# A nanobody on the helical face of a Klosneuvirinae sulfhydryl oxidase

This site on a sulfhydryl oxidase from Klosneuvirinae posed a problem of mixed chemistry. Its helices and loops set aromatic and aliphatic side chains beside histidines, asparagines and lysines, so a binder had to cover greasy surface without stranding polar groups.

Target sequence: MRPEVWGPHAWIFLHSITMNYPDKPSNQDKKEMKDFFSSLKYVLPCDKCSKNLQKHMIKYPLTDNVLSSRDSLIRWLIDIHNEVNRDNNKPIYSYSTAKNKLENLYK

Starting nanobody: QVQLVESGGGSVQAGGSLRLSCAASGKLSLFDILGWFRQAPGKEREGVAALLPFFGGTYYADSVKGRFTVSLDNAKNTVYLQMNSLKPEDTALYYCAAGRNVGGDYLDASAYRYWGQGTQVTVSA

In silico complex, binder last:
Amino acid sequence: MRPEVWGPHAWIFLHSITMNYPDKPSNQDKKEMKDFFSSLKYVLPCDKCSKNLQKHMIKYPLTDNVLSSRDSLIRWLIDIHNEVNRDNNKPIYSYSTAKNKLENLYK
Amino acid sequence: QVQLVESGGGSVQAGGSLRLSCAASGKLSLFDILGWFRQAPGKEREGVAALLPFFGGTYYADSVKGRFTVSLDNAKNTVYLQMNSLKPEDTALYYCAAGRNVGGDYLDASAYRYWGQGTQVTVSA
């Protein structure tokens, strides 16, 4: 299925999920978030997109440190997003610039 | 602080195509939203197309969906509006716009802080 149709909406959704993650997550919060992203990389409606996400998650693994706070999870997804953008010759952003763009969505 | 300059306007027969360009003095990808607006004589300015550089999303007025395409060429620091299947009702002054705080409707002029001077598009029957 064409990524240009669903991709931008998926990014807004996924980033919103990371922004809602607890700042001090419980063990259950960590498990649920890990399970979500671990499954997501296999079910994207584009085989190439799924394989690319799997590749990027090898480069940027969803570790216990990444899952330890909201800030570290937001940083992790921004790194993943930048890798996808780099692959597609799209703009990449520092953490501070990207986080400001995410916050501006909800102003 | 940031200057936007449109180009590529002109006259064309109905059914024709034009591509508008918007160059900027600052990096366009740092804006939260980029947009194209138009104003026909005696009418209010209306949003035509918008692009969110970080998310990659594009949004269009119903009157131009399927005919117009907005894009950002990051290497050239230029936003484009490709206009196909042009109609006489597309005749207007076309403006490039950019904003950094996005809330609400992406085709609403209030989302945009910086504006170009406009380029004329005229579509003859």

Residues are numbered sequentially along each chain, not by an antibody scheme. All structures were models, and binding effects were predicted from them rather than measured. Every replacement was made in the binder and compared with the parent, the best design up to that point.

## The CDR2 tip and neighboring loops

The first variant was F54->M. The binder's F54 had packed against target H15, H81, Y93, A98, K101 and L102, with a backbone hydrogen bond to H81. The replacement was expected to leave binding about as it was, and the parent stayed. Methionine kept all that packing except H15 and added a backbone bond to target N85. A long, flexible hydrophobic chain could apparently stand in for the ring.

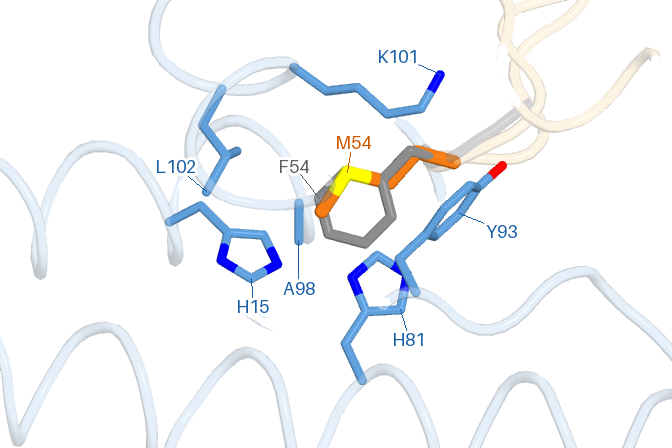
F54->M near target H81, Y93 and L102, with the old side chain gray, the new one orange and target residues blue. In every panel, a dashed line is a polar contact in that particular model; the description keeps to bonds found in a majority of the models.

Next came F31->I, F55->Y and V102->P. F31 had bonded through its backbone to target K101, F55 had packed on target W11, I12, L102 and L105, and V102 had grazed target N104 and L105. For this variant the interface was predicted to bind better, and it became the parent. I31 kept the backbone bond, P102 grazed N104, and Y55 traded W11 for target P8 and H81. Elsewhere, binder F54 gained a backbone bond to target N85 and binder L72 met target P91, while binder S29 and L30 lost contacts. No single replacement could be credited.

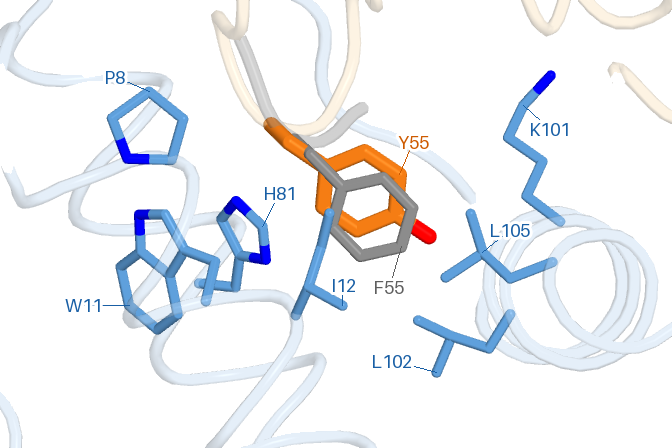
F55->Y among target P8, W11, I12, H81, L102 and L105.

P53->L, F54->I and P102->D followed. P53 had brushed target N85, P91 and Y93, and P102 target N104. F54 had packed on target H81, Y93 and A98, its backbone bonding to H81 and N85. With these replacements, the modelled complex appeared far less stable than the parent. No reliable pose emerged. Removing two prolines may have loosened the loops, or branched isoleucine may have fitted poorly.

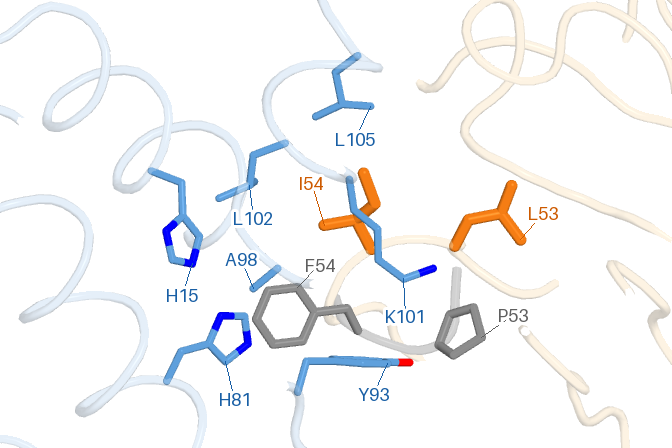
F54->I and P53->L near target H81, Y93 and A98.

F54->I was also combined with Y55->G and G57->E. Beside F54's contacts around target H81, Y55 had covered target P8, I12, H81, L102 and L105, while G57 barely reached P8. With all three present, the binder's hold was predicted to loosen greatly. The model could not place the binder with confidence, plausibly because both rings at the loop tip were gone.

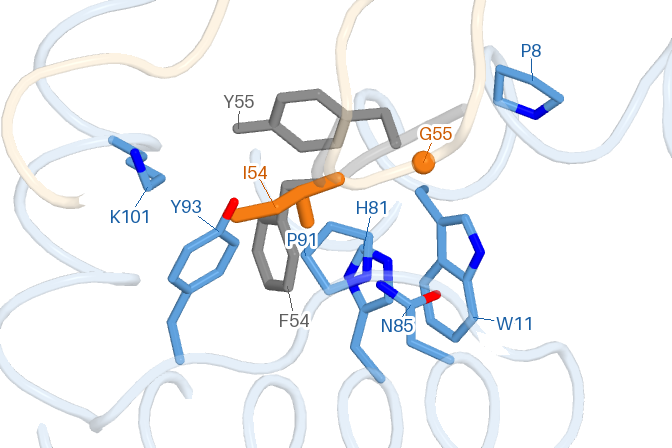
F54->I and Y55->G laid onto the parent's pose, near target P8, W11, H81 and Y93.

## The CDR1 and CDR3 edge

The next variant carried S29->D, R100->K and R113->K. S29 had made a backbone bond to target K101, R100 had skimmed target N100, and R113 had no steady contact. In summary, this was a predicted improvement, and it became the parent. D29 kept the bond and packed on target T97, K100 skimmed target N100 and N104, and K113 still made no steady contact. An acid near the target's K101 may have helped, but it was not tested alone.

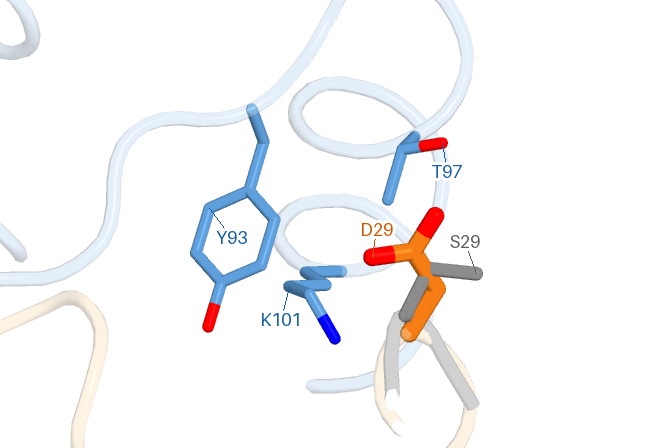
S29->D beside target Y93, T97 and K101.

## Along CDR2

F54->V altered only the residue lying against target H81, Y93 and A98. It was expected to weaken binding sharply. No dependable pose was found. Valine is hydrophobic, but probably too short to span the space that phenylalanine or methionine had filled.

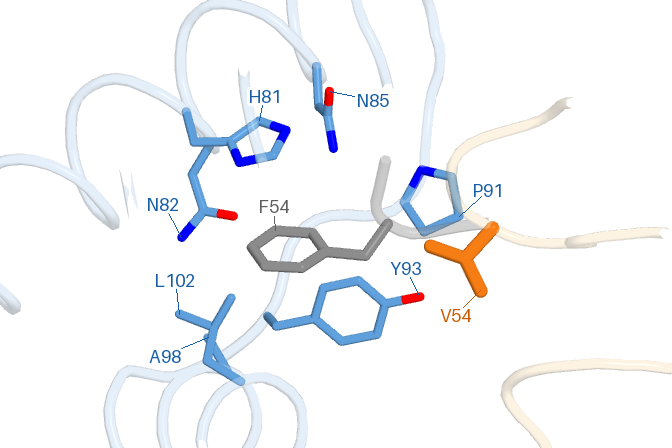
F54->V near target H81, N85, Y93 and A98.

Y55->R, G56->R and Y59->K came together. Y55 had covered the patch around target I12 and L102, G56 had grazed target P8 and K90, and Y59 target P8 and H9. This variant was predicted to bind far worse and had no convincing pose. Three positive charges probably suited neither the greasy patch nor the nearby target lysine.

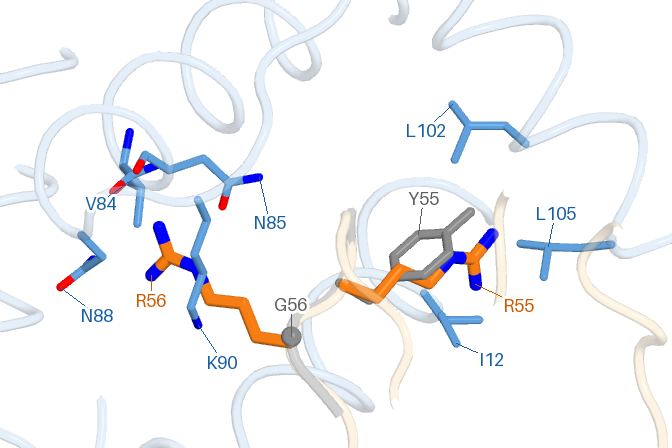
Y55->R and G56->R laid onto the parent's pose, near target I12, K90, L102 and L105.

Y59->H replaced a residue in only slight contact with target P8 and H9. Carrying it, the computed complex looked much less stable than the parent, and its pose was uncertain. Such slight contacts did not explain so large an effect.

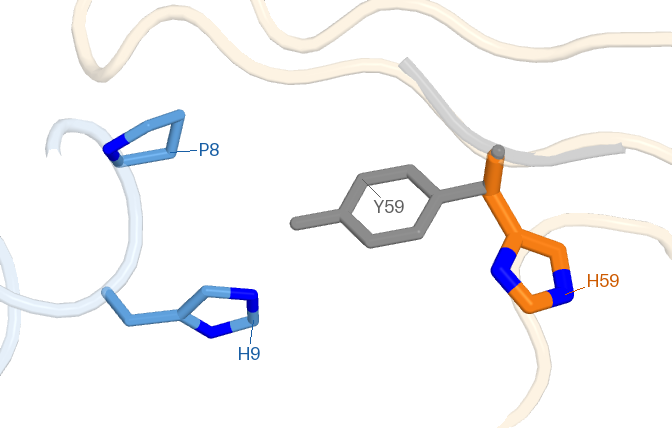
Y59->H beside target P8 and H9.

P53->Y, F54->L and G103->L were then combined. P53 had packed on target P91, F54 on target H81, Y93 and A98, and G103 had just reached target L105. With these in place, the predicted hold loosened severely. No trustworthy pose remained. Swapping proline and glycine for bulky residues may have reshaped the loops, so leucine at 54 could not be judged separately.

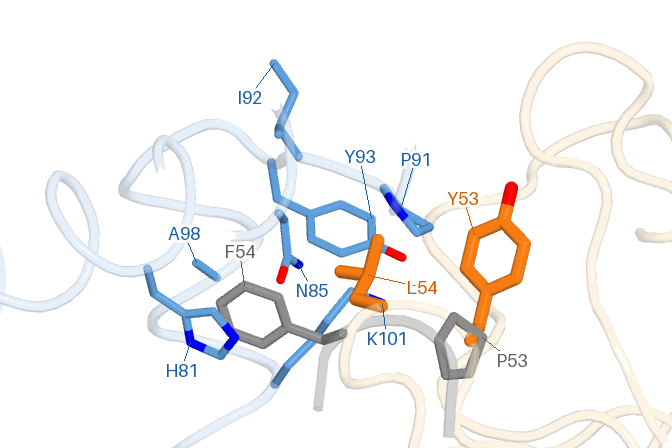
F54->L and P53->Y laid onto the parent's pose, near target H81, P91 and Y93.

F54->G removed the side chain that met target H81, Y93 and A98. The computed verdict was a large setback, without a settled pose. Glycine could in principle still make the backbone bonds, which suggested that side-chain packing was needed too.

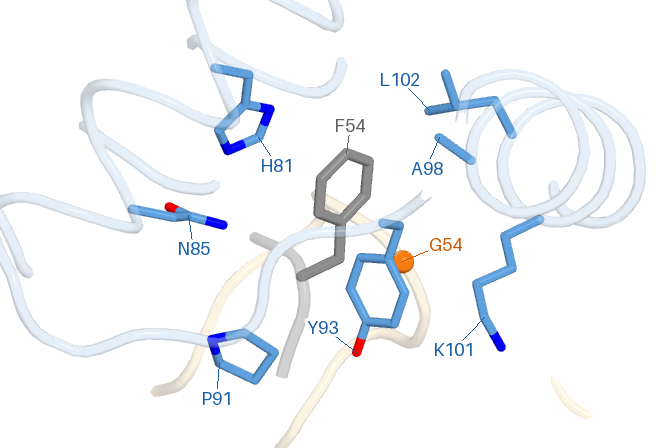
F54->G near target H81, Y93, A98 and L102.

## CDR1 beside the target's K101

D32->N replaced an acid that had formed a salt bridge with target K101 and a hydrogen bond with target N104. It was expected to improve binding greatly, and the variant became the parent. N32 hydrogen-bonded to the backbone of K101 and packed on K101 and target L105. Binder L28 gained a backbone bond to K101, and binder D29 gave up its own while engaging target N100. Binder P53 and L72 stopped packing on target P91.

An amide can donate a hydrogen bond to a backbone carbonyl, which a carboxylate cannot, and it costs less to bury beside leucine. Those advantages probably outweighed the salt bridge.

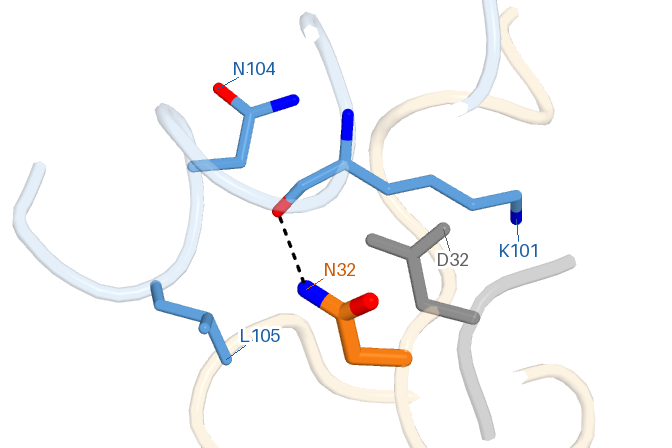
D32->N beside target K101, N104 and L105.

## CDR2 and its flanking loops

Y55->F removed the hydroxyl from a ring that now packed on target P8, I12, L102 and L105. The modelled interface bound about the same, so the parent kept tyrosine. F55 retained those contacts and added target W11, suggesting that the ring mattered more than its hydroxyl.

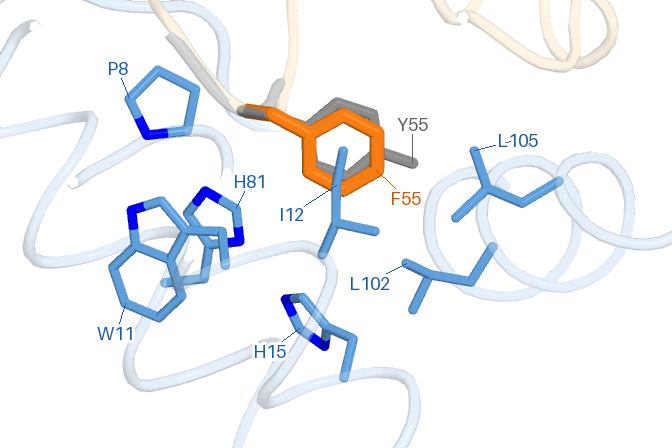
Y55->F among target P8, W11, I12, L102 and L105.

F54->K put a charged chain in place of the ring against target H81, Y93 and A98. In the prediction, this complex appeared far less stable than the parent, with no credible pose. Lysine is long and flexible like methionine, so its charge was the likely difficulty, in a partly hydrophobic space near target K101.

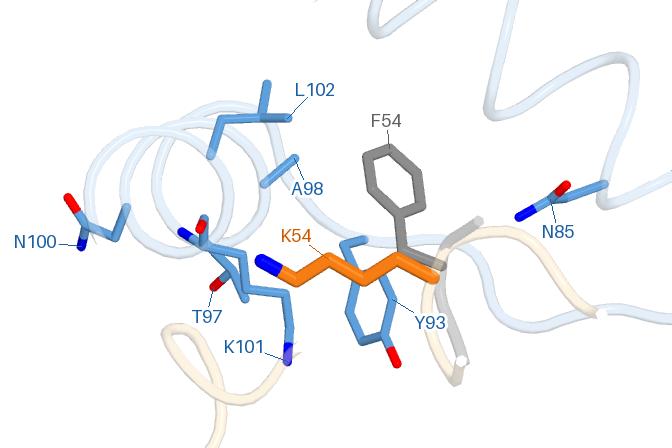
F54->K laid onto the parent's pose, near target Y93, A98, K101 and L102.

Y55->L, Y59->M and K100->M formed the next variant. Y55 had spanned target P8, I12, L102 and L105, and Y59 had brushed target E4, P8 and H9. K100 had packed on target N104 and K107 and bonded to the latter's backbone. With these replacements, the hold was predicted to loosen. L55 packed only on P8 and I12, M59 had no steady contact, and M100 lost the hydrogen bond and kept only glancing contacts. Binder F54 gained target L102, evidently too little to compensate.

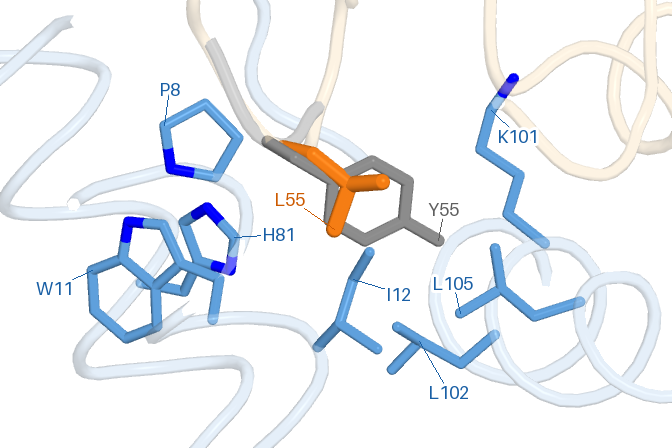
Y55->L near target P8, I12, L102 and L105.

L30->F, F54->Y and Y59->F were tried together. L30 had grazed target N104, F54 had sat against target H81, Y93 and A98, and Y59 had skimmed target E4, P8 and H9. The predicted result was a major setback, with no reliable placement. A hydroxyl at 54 may have been hard to accommodate, but either other replacement could have been responsible.

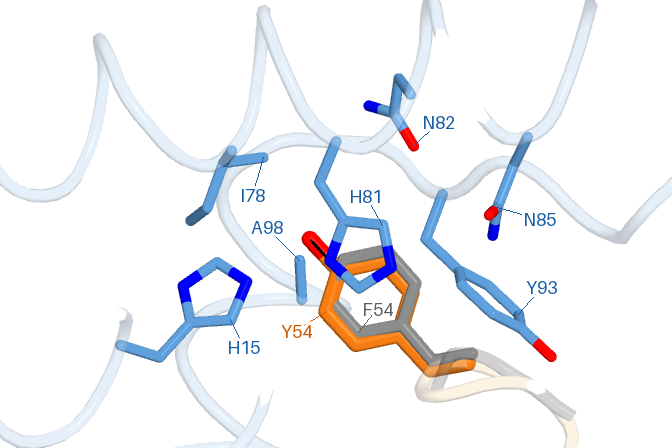
F54->Y near target H15, I78, H81 and N82.

D29->Q, Y55->V and G57->I followed. D29 had hydrogen-bonded to target N100 and, through its backbone, N104. Y55 had covered target P8, I12, L102 and L105, and G57 had grazed target P8 and K90. The set was expected to weaken binding greatly. The pose shifted: V55 packed only on I12, I57 met target P8, H9 and I12, and Q29 made just a backbone bond to target K101. Binder N32 still bonded to K101 but lost its backbone and L105, and binder L28 lost its bond. New packing apparently could not offset these losses.

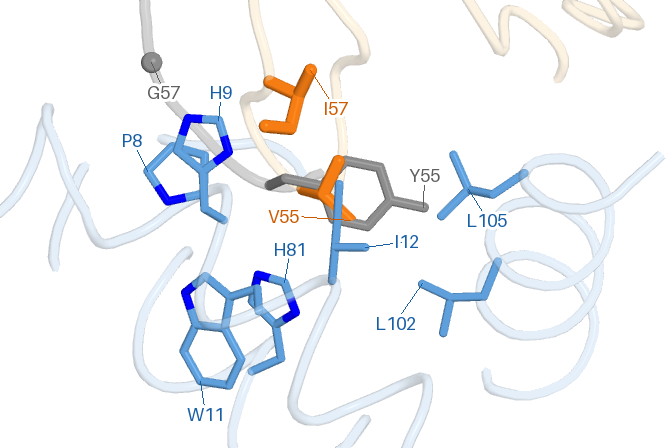
Y55->V and G57->I near target P8, H9, I12 and L105.

D29->Y, Y55->M and G57->A altered the same positions, which had faced target N100, the I12 patch and P8, respectively. This interface was predicted to bind far worse. M55 packed on target W11, I12, H15 and L102 but not P8 or L105, A57 made only light contact, and Y29 bonded through its backbone to target K101. Binder L28 and N32 again lost their bonds to K101's backbone or side chain, and N32 left L105. Disruption of CDR1 may thus have mattered alongside loss of the ring.

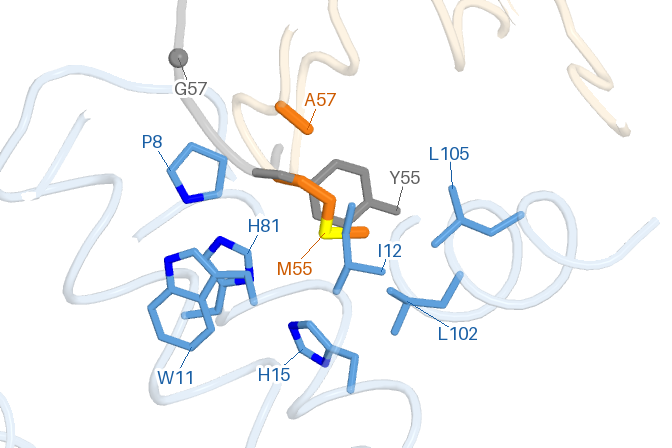
Y55->M and G57->A near target W11, I12, H15 and L102.

L28->F, P53->T and Y59->W were then combined. L28 had made a backbone bond to target K101, P53 had brushed target N85, P91 and Y93, and Y59 target E4, P8 and H9. Carrying them, the modelled complex appeared far less stable than the parent. With no dependable pose, the cause remained unresolved.

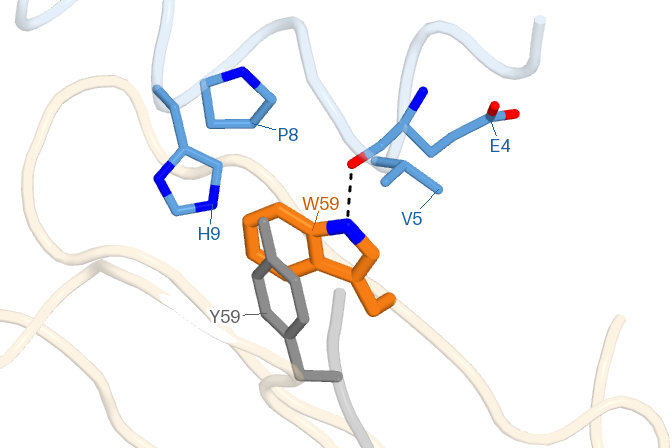
Y59->W beside target E4, V5, P8 and H9.

## The assembled interface

The best design was the D32->N variant, which also carried S29->D, F31->I, F55->Y, R100->K, V102->P and R113->K. It was predicted to bind far better than the start, with a confidently modelled interface.

Final nanobody: QVQLVESGGGSVQAGGSLRLSCAASGKLDLINILGWFRQAPGKEREGVAALLPFYGGTYYADSVKGRFTVSLDNAKNTVYLQMNSLKPEDTALYYCAAGKNPGGDYLDASAYKYWGQGTQVTVSA

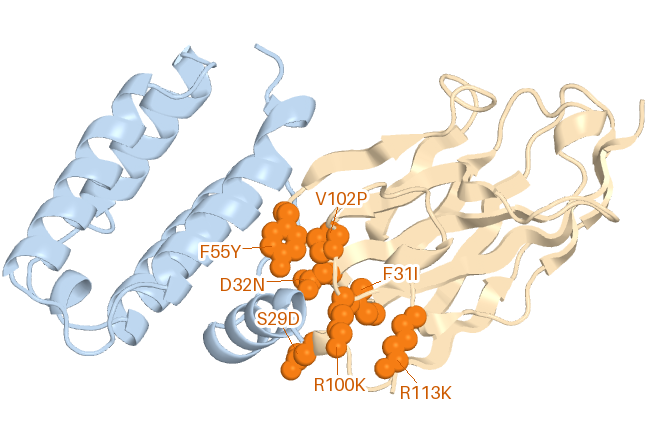
The final complex, target pale blue and binder pale orange, with side chains that differ from the start as orange spheres.

## What this target wants

The predictions favored two hydrophobic anchors in CDR2. Binder position 54, against target H81, Y93 and A98, needed a large nonpolar side chain. Phenylalanine served, as did methionine in the starting design, whereas valine, glycine and lysine each fared far worse. At binder position 55, tyrosine or phenylalanine covered target P8, I12, L102 and L105. Nonaromatic residues there appeared only in poorer variants, though always with other replacements.

Along the target's helix from N100 to L105, the predictions favored hydrogen bonds from CDR1, above all with neutral asparagine rather than aspartate at binder position 32. Binder D29 and the backbones of L28 and I31 completed that network. Further support came from binder K100 at target K107, P102 at L105, Y106 at H9, and framework N74 at P91 and Y93.

The predictions argued against shrinking or charging the anchors. They also counseled caution with binder P53, G56, G57 and Y59: every variant that changed them fared worse, although only Y59 was tested alone.